Engineer: The target is killer suppression protein HigA, from the FCB group: MKITYKNKKLEKSLTDDKELIKTYGELAKKIKQRVKELTEADSLLVISQLPALRLHPYKGNRIGEWSIDIKENWRIIFEIAQDPIPKQDGGGVNLLLITAIEVVSVEDPH

The starting nanobody, numbered sequentially along the chain: DVQLVESGGGLVQPGGSLRLSCAASESIASISYMAWYRQGPGEQRELVAVITSEGETGYADSVKGRFTISRDNAKNMVYLLMSNLRPEDTAVYYCNRVSGGPWGQGTQVTVSS

The two are predicted to dock like this:
Amino acid sequence: MKITYKNKKLEKSLTDDKELIKTYGELAKKIKQRVKELTEADSLLVISQLPALRLHPYKGNRIGEWSIDIKENWRIIFEIAQDPIPKQDGGGVNLLLITAIEVVSVEDPH
Amino acid sequence: DVQLVESGGGLVQPGGSLRLSCAASESIASISYMAWYRQGPGEQRELVAVITSEGETGYADSVKGRFTISRDNAKNMVYLLMSNLRPEDTAVYYCNRVSGGPWGQGTQVTVSS
Repeated sequence: MKITYKNKKLEKSLTDDKELIKTYGELAKKIKQRVKELTEADSLLVISQLPALRLHPYKGNRIGEWSIDIKENWRIIFEIAQDPIPKQDGGGVNLLLITAIEVVSVEDPH
Repeated sequence: DVQLVESGGGLVQPGGSLRLSCAASESIASISYMAWYRQGPGEQRELVAVITSEGETGYADSVKGRFTISRDNAKNMVYLLMSNLRPEDTAVYYCNRVSGGPWGQGTQVTVSS
């Protein structure tokens, strides 16, 4: 998929190996794996079929944000970078047609 | 480009089993996704199963619990074990990487009494 980042600091922390290790320490390897998996997926459909990633949308005051698991409680948070967002019959997001996302944060919800 | 050759298809009765094989021309160890697709007569090609370089697997709902994808990076092989086959599973099965690339000829699976 096409991956953009909310800001340059976040992009550097996820795409530059030195900054990745400096920022995330022992999580760096798993975060790098997850970023590669997002990049090499052709759509969110592939991501949704992998139970280990636990792809899900947020609701309430975080509506429009989506999450995948890194490890333990750590998550990558992103938004769909397509407007209008492709829908399927019945009104849900058409994950097969989601081919661009913007990474918003990497966080531990604790 | 990685060249992929599918084999192991055939004619099988409902409830039967088949094991499909996919031989890769190069190392697949660093490829994040290897997948099996299928295309029935007059249908679009659909993703059936996916396996990551770390061994995580995912399945389409229509085959979940009946099909098992695996990979052997040392042999550059991807497998699809199909169990409890149904007439609806009749299709040409293709192996590919999710990020695209050339399609092989596929292997025909026909489930008929």

Analyst: Every structure and binding outcome here is a computed prediction, and nothing is measured.

Engineer: Is the S32P+V50Y+G58R variant going to bind the target worse?

Analyst: Yes, far worse by prediction, with no reliable docking arrangement. Originally, Ser32 in CDR1 hydrogen-bonds to target Glu40, while in CDR2 Val50 rests against target Leu50 and Gly58 grazes target Gln49 and Leu50. Proline removes hydrogen-bond donors and the other replacements add bulk, but this step cannot separate their effects.

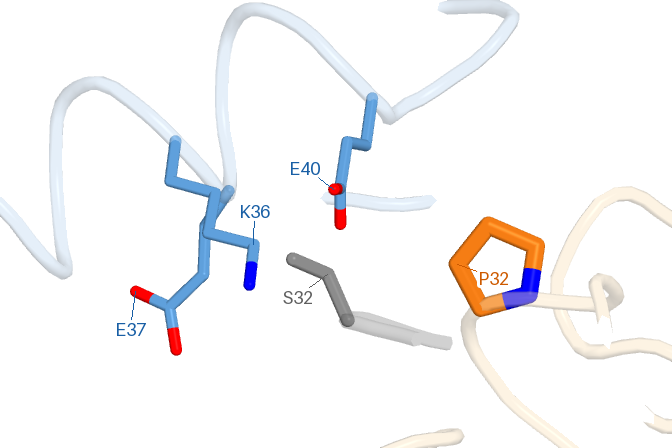
S32P near target Lys36, Glu37 and Glu40, with the old side chain gray, the new one orange and target residues blue. Here and below, any dashes link polar atoms that lie close in one sampled model; the text follows the consensus of the predictions, so the two can differ.

Engineer: Can I order I31N+G58N+Y59S without worrying about losing binding?

Analyst: No, predicted binding drops sharply, and the complex becomes uncertain. The original contacts are all light: Ile31 in CDR1 with target Glu40, Gly58 with target Gln49 and Leu50, and Tyr59 in CDR2 with Gln49. They don't reveal which substitution is responsible.

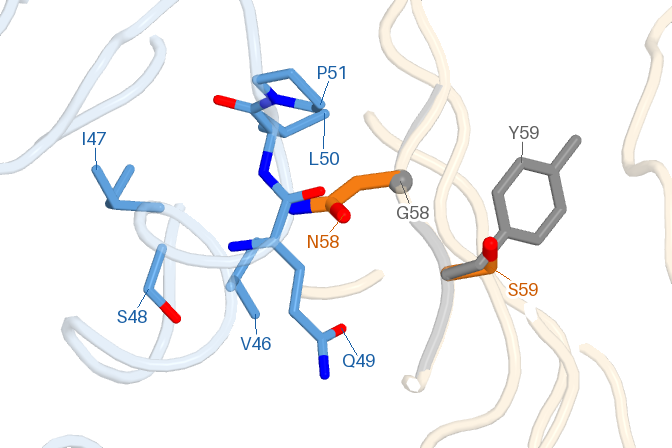
G58N+Y59S laid onto the earlier pose, near target Gln49, Leu50 and Pro51.

Engineer: Is Y33D a gain-of-affinity substitution?

Analyst: No, it greatly reduces predicted affinity, leaving no credible pose. Tyr33 in CDR1 hydrogen-bonds to the backbone of target Glu37 and lies against Glu37, Glu40, Ala41, Val46 and Leu50. Aspartate is probably too short to cover that partly hydrophobic patch, and brings negative charge toward the glutamates.

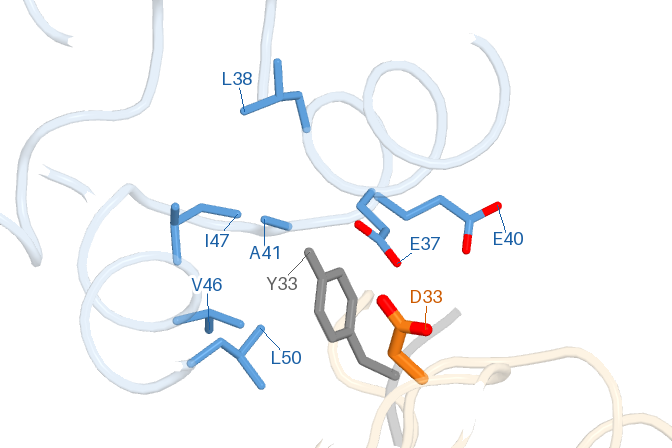
Y33D laid onto the earlier pose, near target Glu37, Glu40, Val46 and Leu50.

Engineer: Is Y33K going to bind worse?

Analyst: Yes, the prediction is far worse, again without a dependable pose. Lysine could complement the target's glutamates, so charge repulsion alone seems an inadequate explanation. Both replacements give up the broad ring and the hydroxyl of Tyr33.

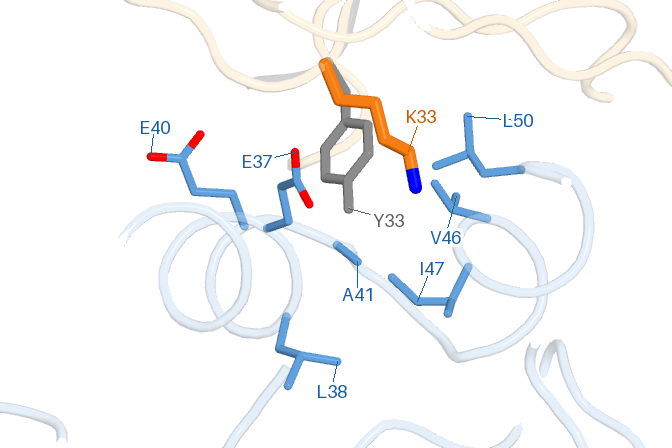
Y33K laid onto the earlier pose, near target Glu37, Glu40, Val46 and Leu50.

Engineer: Can I order E56G+V98R+S99Y without risking binding?

Analyst: No, a large loss is expected, and the binder finds no clear placement. Beforehand, Glu56 in CDR2 forms a salt bridge with target Arg34. In CDR3, Val98 nestles against target Ala41, Asp42 and Val46, and Ser99 brushes target Glu40. Losing the bridge or crowding CDR3 could each contribute.

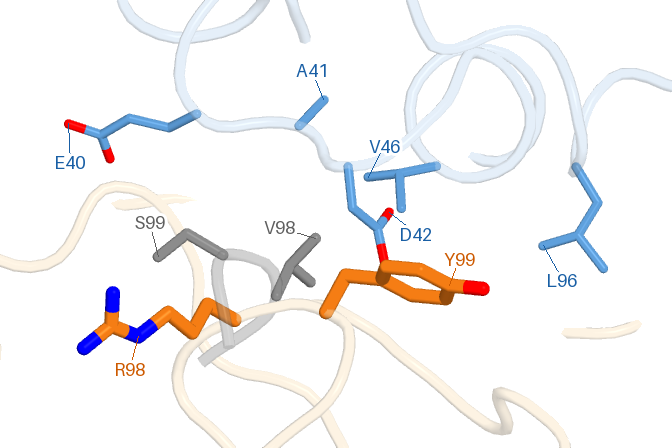
V98R+S99Y laid onto the earlier pose, near target Glu40, Ala41, Asp42 and Val46.

Engineer: Does T57W gain affinity?

Analyst: No, predicted affinity is about unchanged. Like threonine, tryptophan at this CDR2 position only skims target Gln49, Leu50 and Pro51, so its extra surface apparently goes unused. Binder Val98 also loses contact with target Asp42. The starting design remains the current lead.

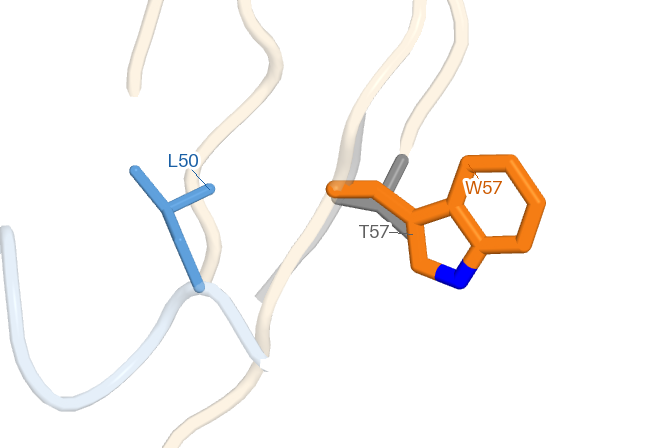
T57W beside target Leu50.

Engineer: Is G58N alone going to bind worse?

Analyst: Yes, far worse in the prediction, with no trustworthy pose. Gly58 lies close to target Gln49 and Leu50, perhaps leaving no room for a side chain, or it may need glycine's backbone freedom. This substitution could account for the I31N+G58N+Y59S result by itself, leaving the other two unjudged.

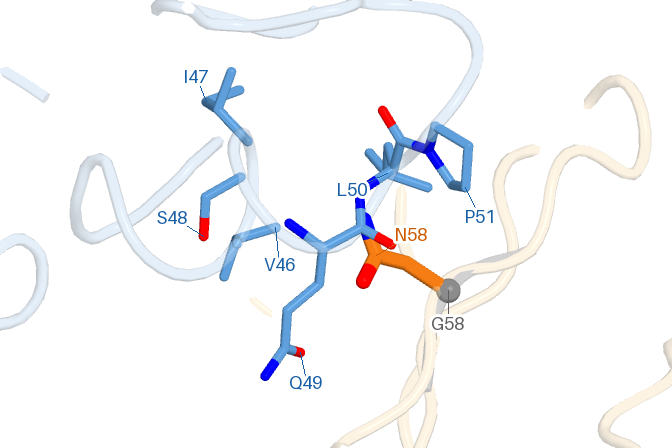
G58N laid onto the earlier pose, near target Gln49, Leu50 and Pro51.

Engineer: Can I order S99G without worrying about binding?

Analyst: Yes, predicted binding improves. Ser99 hardly reaches target Glu40, whereas Gly99 makes a backbone hydrogen bond to target Asp42. Dropping the side chain may let CDR3 settle against that target loop. Although binder Glu56 loses its contact with target Ala52, this becomes the current lead.

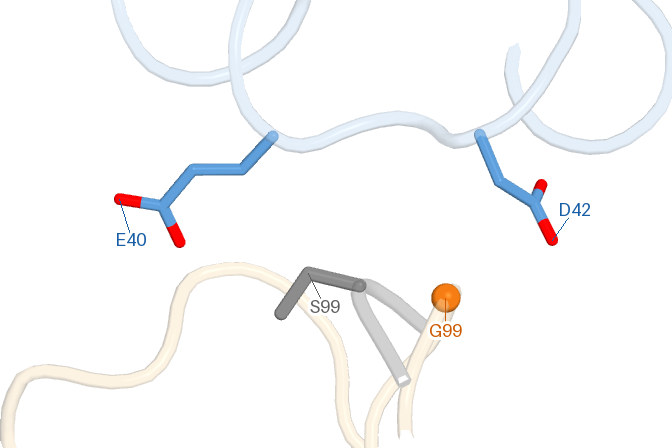
S99G near target Glu40 and Asp42.

Engineer: Is E54D a gain-of-affinity substitution?

Analyst: Yes, modelled affinity improves, and it joins S99G in the current lead. Glu54 in CDR2 simply leans on target Gln33. The shorter Asp54 hydrogen-bonds to Gln33 and forms a salt bridge with target Lys30, which may outweigh its proximity to negatively charged target Glu37. Meanwhile, binder Glu56 regains target Ala52 and moves clear of Glu37, but loses its bridge to Arg34.

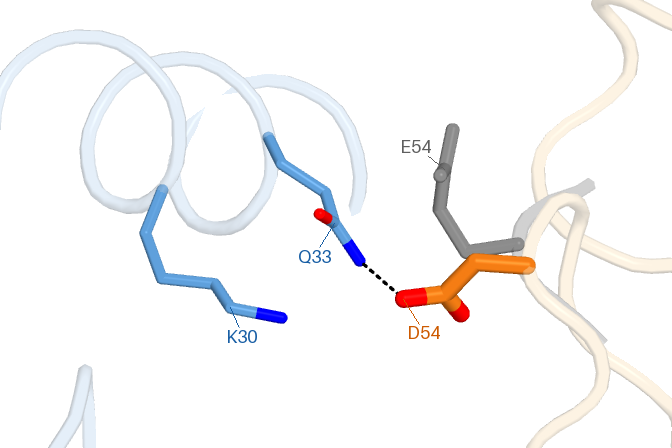
E54D near target Lys30 and Gln33.

Engineer: Is the S32K variant going to bind worse?

Analyst: Yes, it is predicted to be worse. Lys32 keeps contact with target Glu37 and Glu40 and gains a salt bridge to Glu37, but gives up serine's hydrogen bonds to Glu40. Binder Ser30 loses its backbone hydrogen bond to target Lys36, binder Val50 leaves target Val46 and Leu50, and binder Glu56 approaches Glu37 again. The new bridge apparently doesn't compensate.

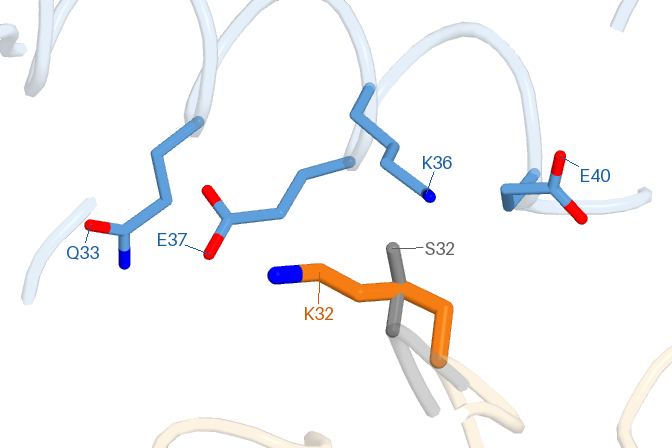
S32K near target Lys36, Glu37 and Glu40.

Engineer: Can I order G99T without losing binding?

Analyst: No, binding is expected to fall steeply. Gly99 only lightly touches target Asp42 in this comparison, so its hydrogen bond is not a constant feature. Thr99 presses on target Glu40, and binder Arg97 loses its salt bridge to that residue. The branched side chain plausibly gets in the way, consistent with glycine also outperforming serine.

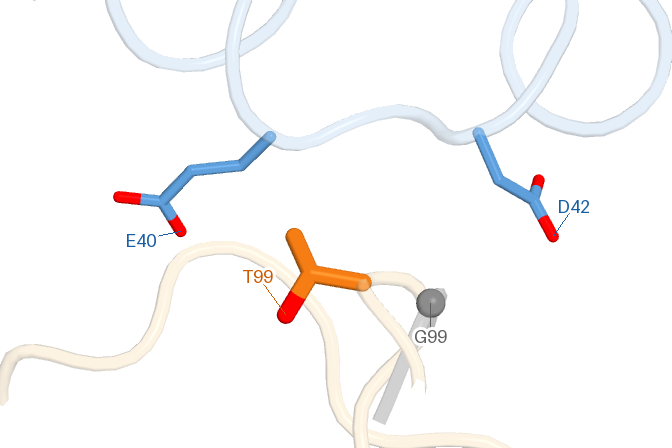
G99T near target Glu40 and Asp42.

Engineer: Does S32Y gain affinity?

Analyst: Yes, computed affinity rises, making this the current lead. Tyr32 lies across target Lys36, Glu37 and Glu40. It sacrifices the same hydrogen bonds and binder Val50 contacts as Lys32, and likewise leaves binder Glu56 near Glu37, so those costs cannot alone explain the lysine result. A flat ring covering this stretch of helix seems more valuable than a salt bridge.

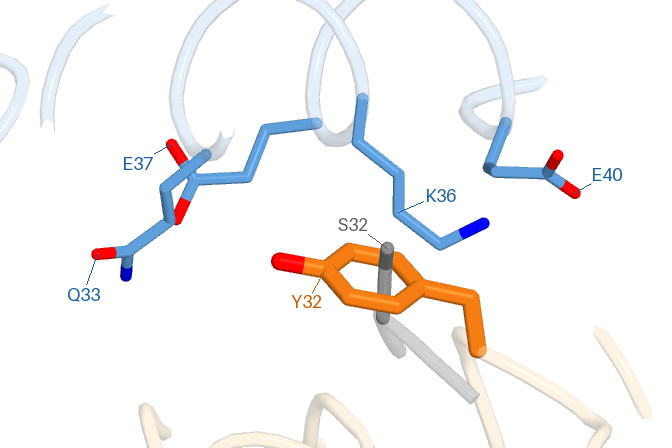
S32Y near target Lys36, Glu37 and Glu40.

Engineer: With Tyr32 in place, is Y33D going to bind worse?

Analyst: Yes, far worse by prediction, with no convincing complex. The neighboring ring apparently cannot replace Tyr33's hydrogen bond to target Glu37 or its reach to Ala41, Val46 and Leu50.

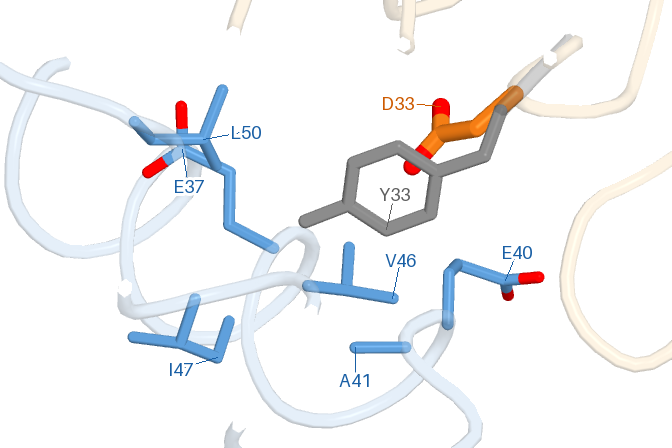
Y33D laid onto the earlier pose, near target Glu37, Ala41, Val46 and Leu50.

Engineer: Can I order Y33G without risking binding?

Analyst: No, predicted binding drops heavily, and the pose is unresolved. Glycine adds neither charge nor bulk, which suggests that losing tyrosine's packing and hydrogen bond is the problem common to all these replacements.

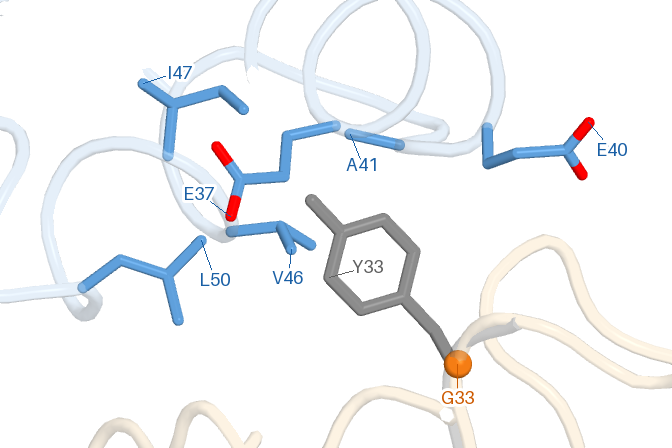
Y33G laid onto the earlier pose, near target Glu37, Ala41, Val46 and Leu50.

Engineer: Is Y32F+E56L+Y59F a gain-of-affinity combination?

Analyst: Yes, predicted affinity improves, and all three enter the current lead. Phe32 keeps the ring contacts with target Lys36, Glu37 and Glu40. Leu56 replaces a negative charge near Glu37 with hydrophobic contact on target Leu50. Phe59 makes a backbone-to-backbone hydrogen bond with target Gln49, which Tyr59 only grazes. The substitutions arrive together, so none earns individual credit.

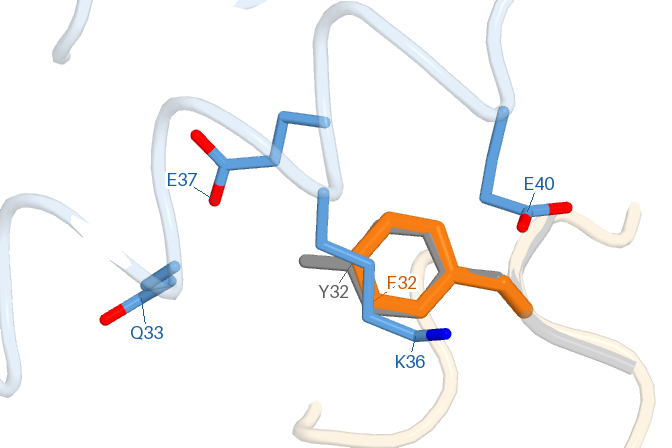
Y32F near target Lys36, Glu37 and Glu40.

Engineer: Is F59L going to bind worse?

Analyst: No, it is predicted to bind about equally. Leu59 keeps the hydrogen bond to target Gln49, which runs between backbones and apparently needs no ring. The current lead retains Phe59.

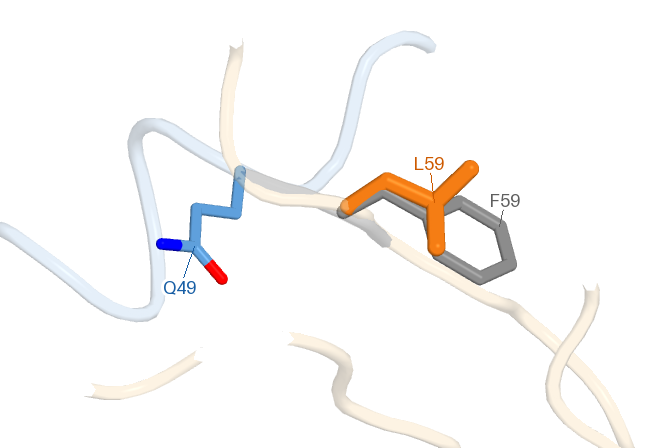
F59L beside target Gln49.

Engineer: Which design comes out best overall?

Analyst: The one carrying S32F+E54D+E56L+Y59F+S99G, predicted to bind far better than the start, with a confidently modelled interface.

Its sequence is: DVQLVESGGGLVQPGGSLRLSCAASESIASIFYMAWYRQGPGEQRELVAVITSDGLTGFADSVKGRFTISRDNAKNMVYLLMSNLRPEDTAVYYCNRVGGGPWGQGTQVTVSS

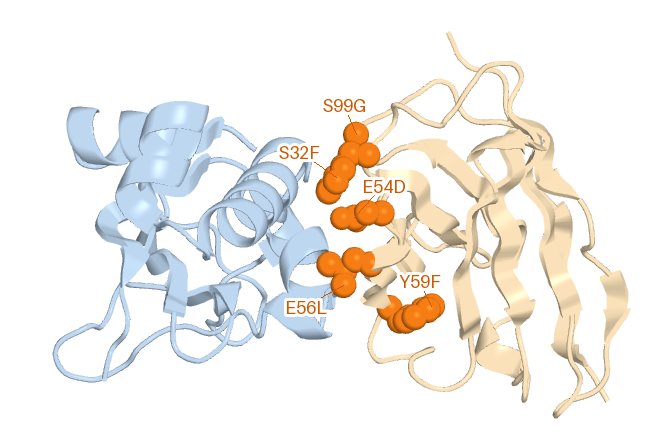
The whole final complex, with the target pale blue, the binder pale orange and side chains that differ from the start as orange spheres.

Engineer: What does this target want from a binder?

Analyst: The predictions favor neighboring aromatics in CDR1: phenylalanine or tyrosine at 32 across target Lys36, Glu37 and Glu40, and Tyr33 bonding to Glu37's backbone while reaching Ala41, Val46 and Leu50. Hydrophobic binder residues surround these: framework Leu47 on target Val46 and Gln49, Leu56 on Leu50, and Val98 on Ala41, Asp42 and Val46.

Backbone hydrogen bonds come from binder Gly99 to target Asp42 and from position 59, either phenylalanine or leucine, to target Gln49. Aspartate is favored over glutamate at binder position 54, although its contacts do not persist in the final model.

The predictions argue against replacing Tyr33 with a charged or tiny residue, and against adding side chains at Gly58 or Gly99. Even beside the target's glutamates, they disfavor lysine at binder positions 32 and 33, where aromatic packing appears to matter more than opposite charge.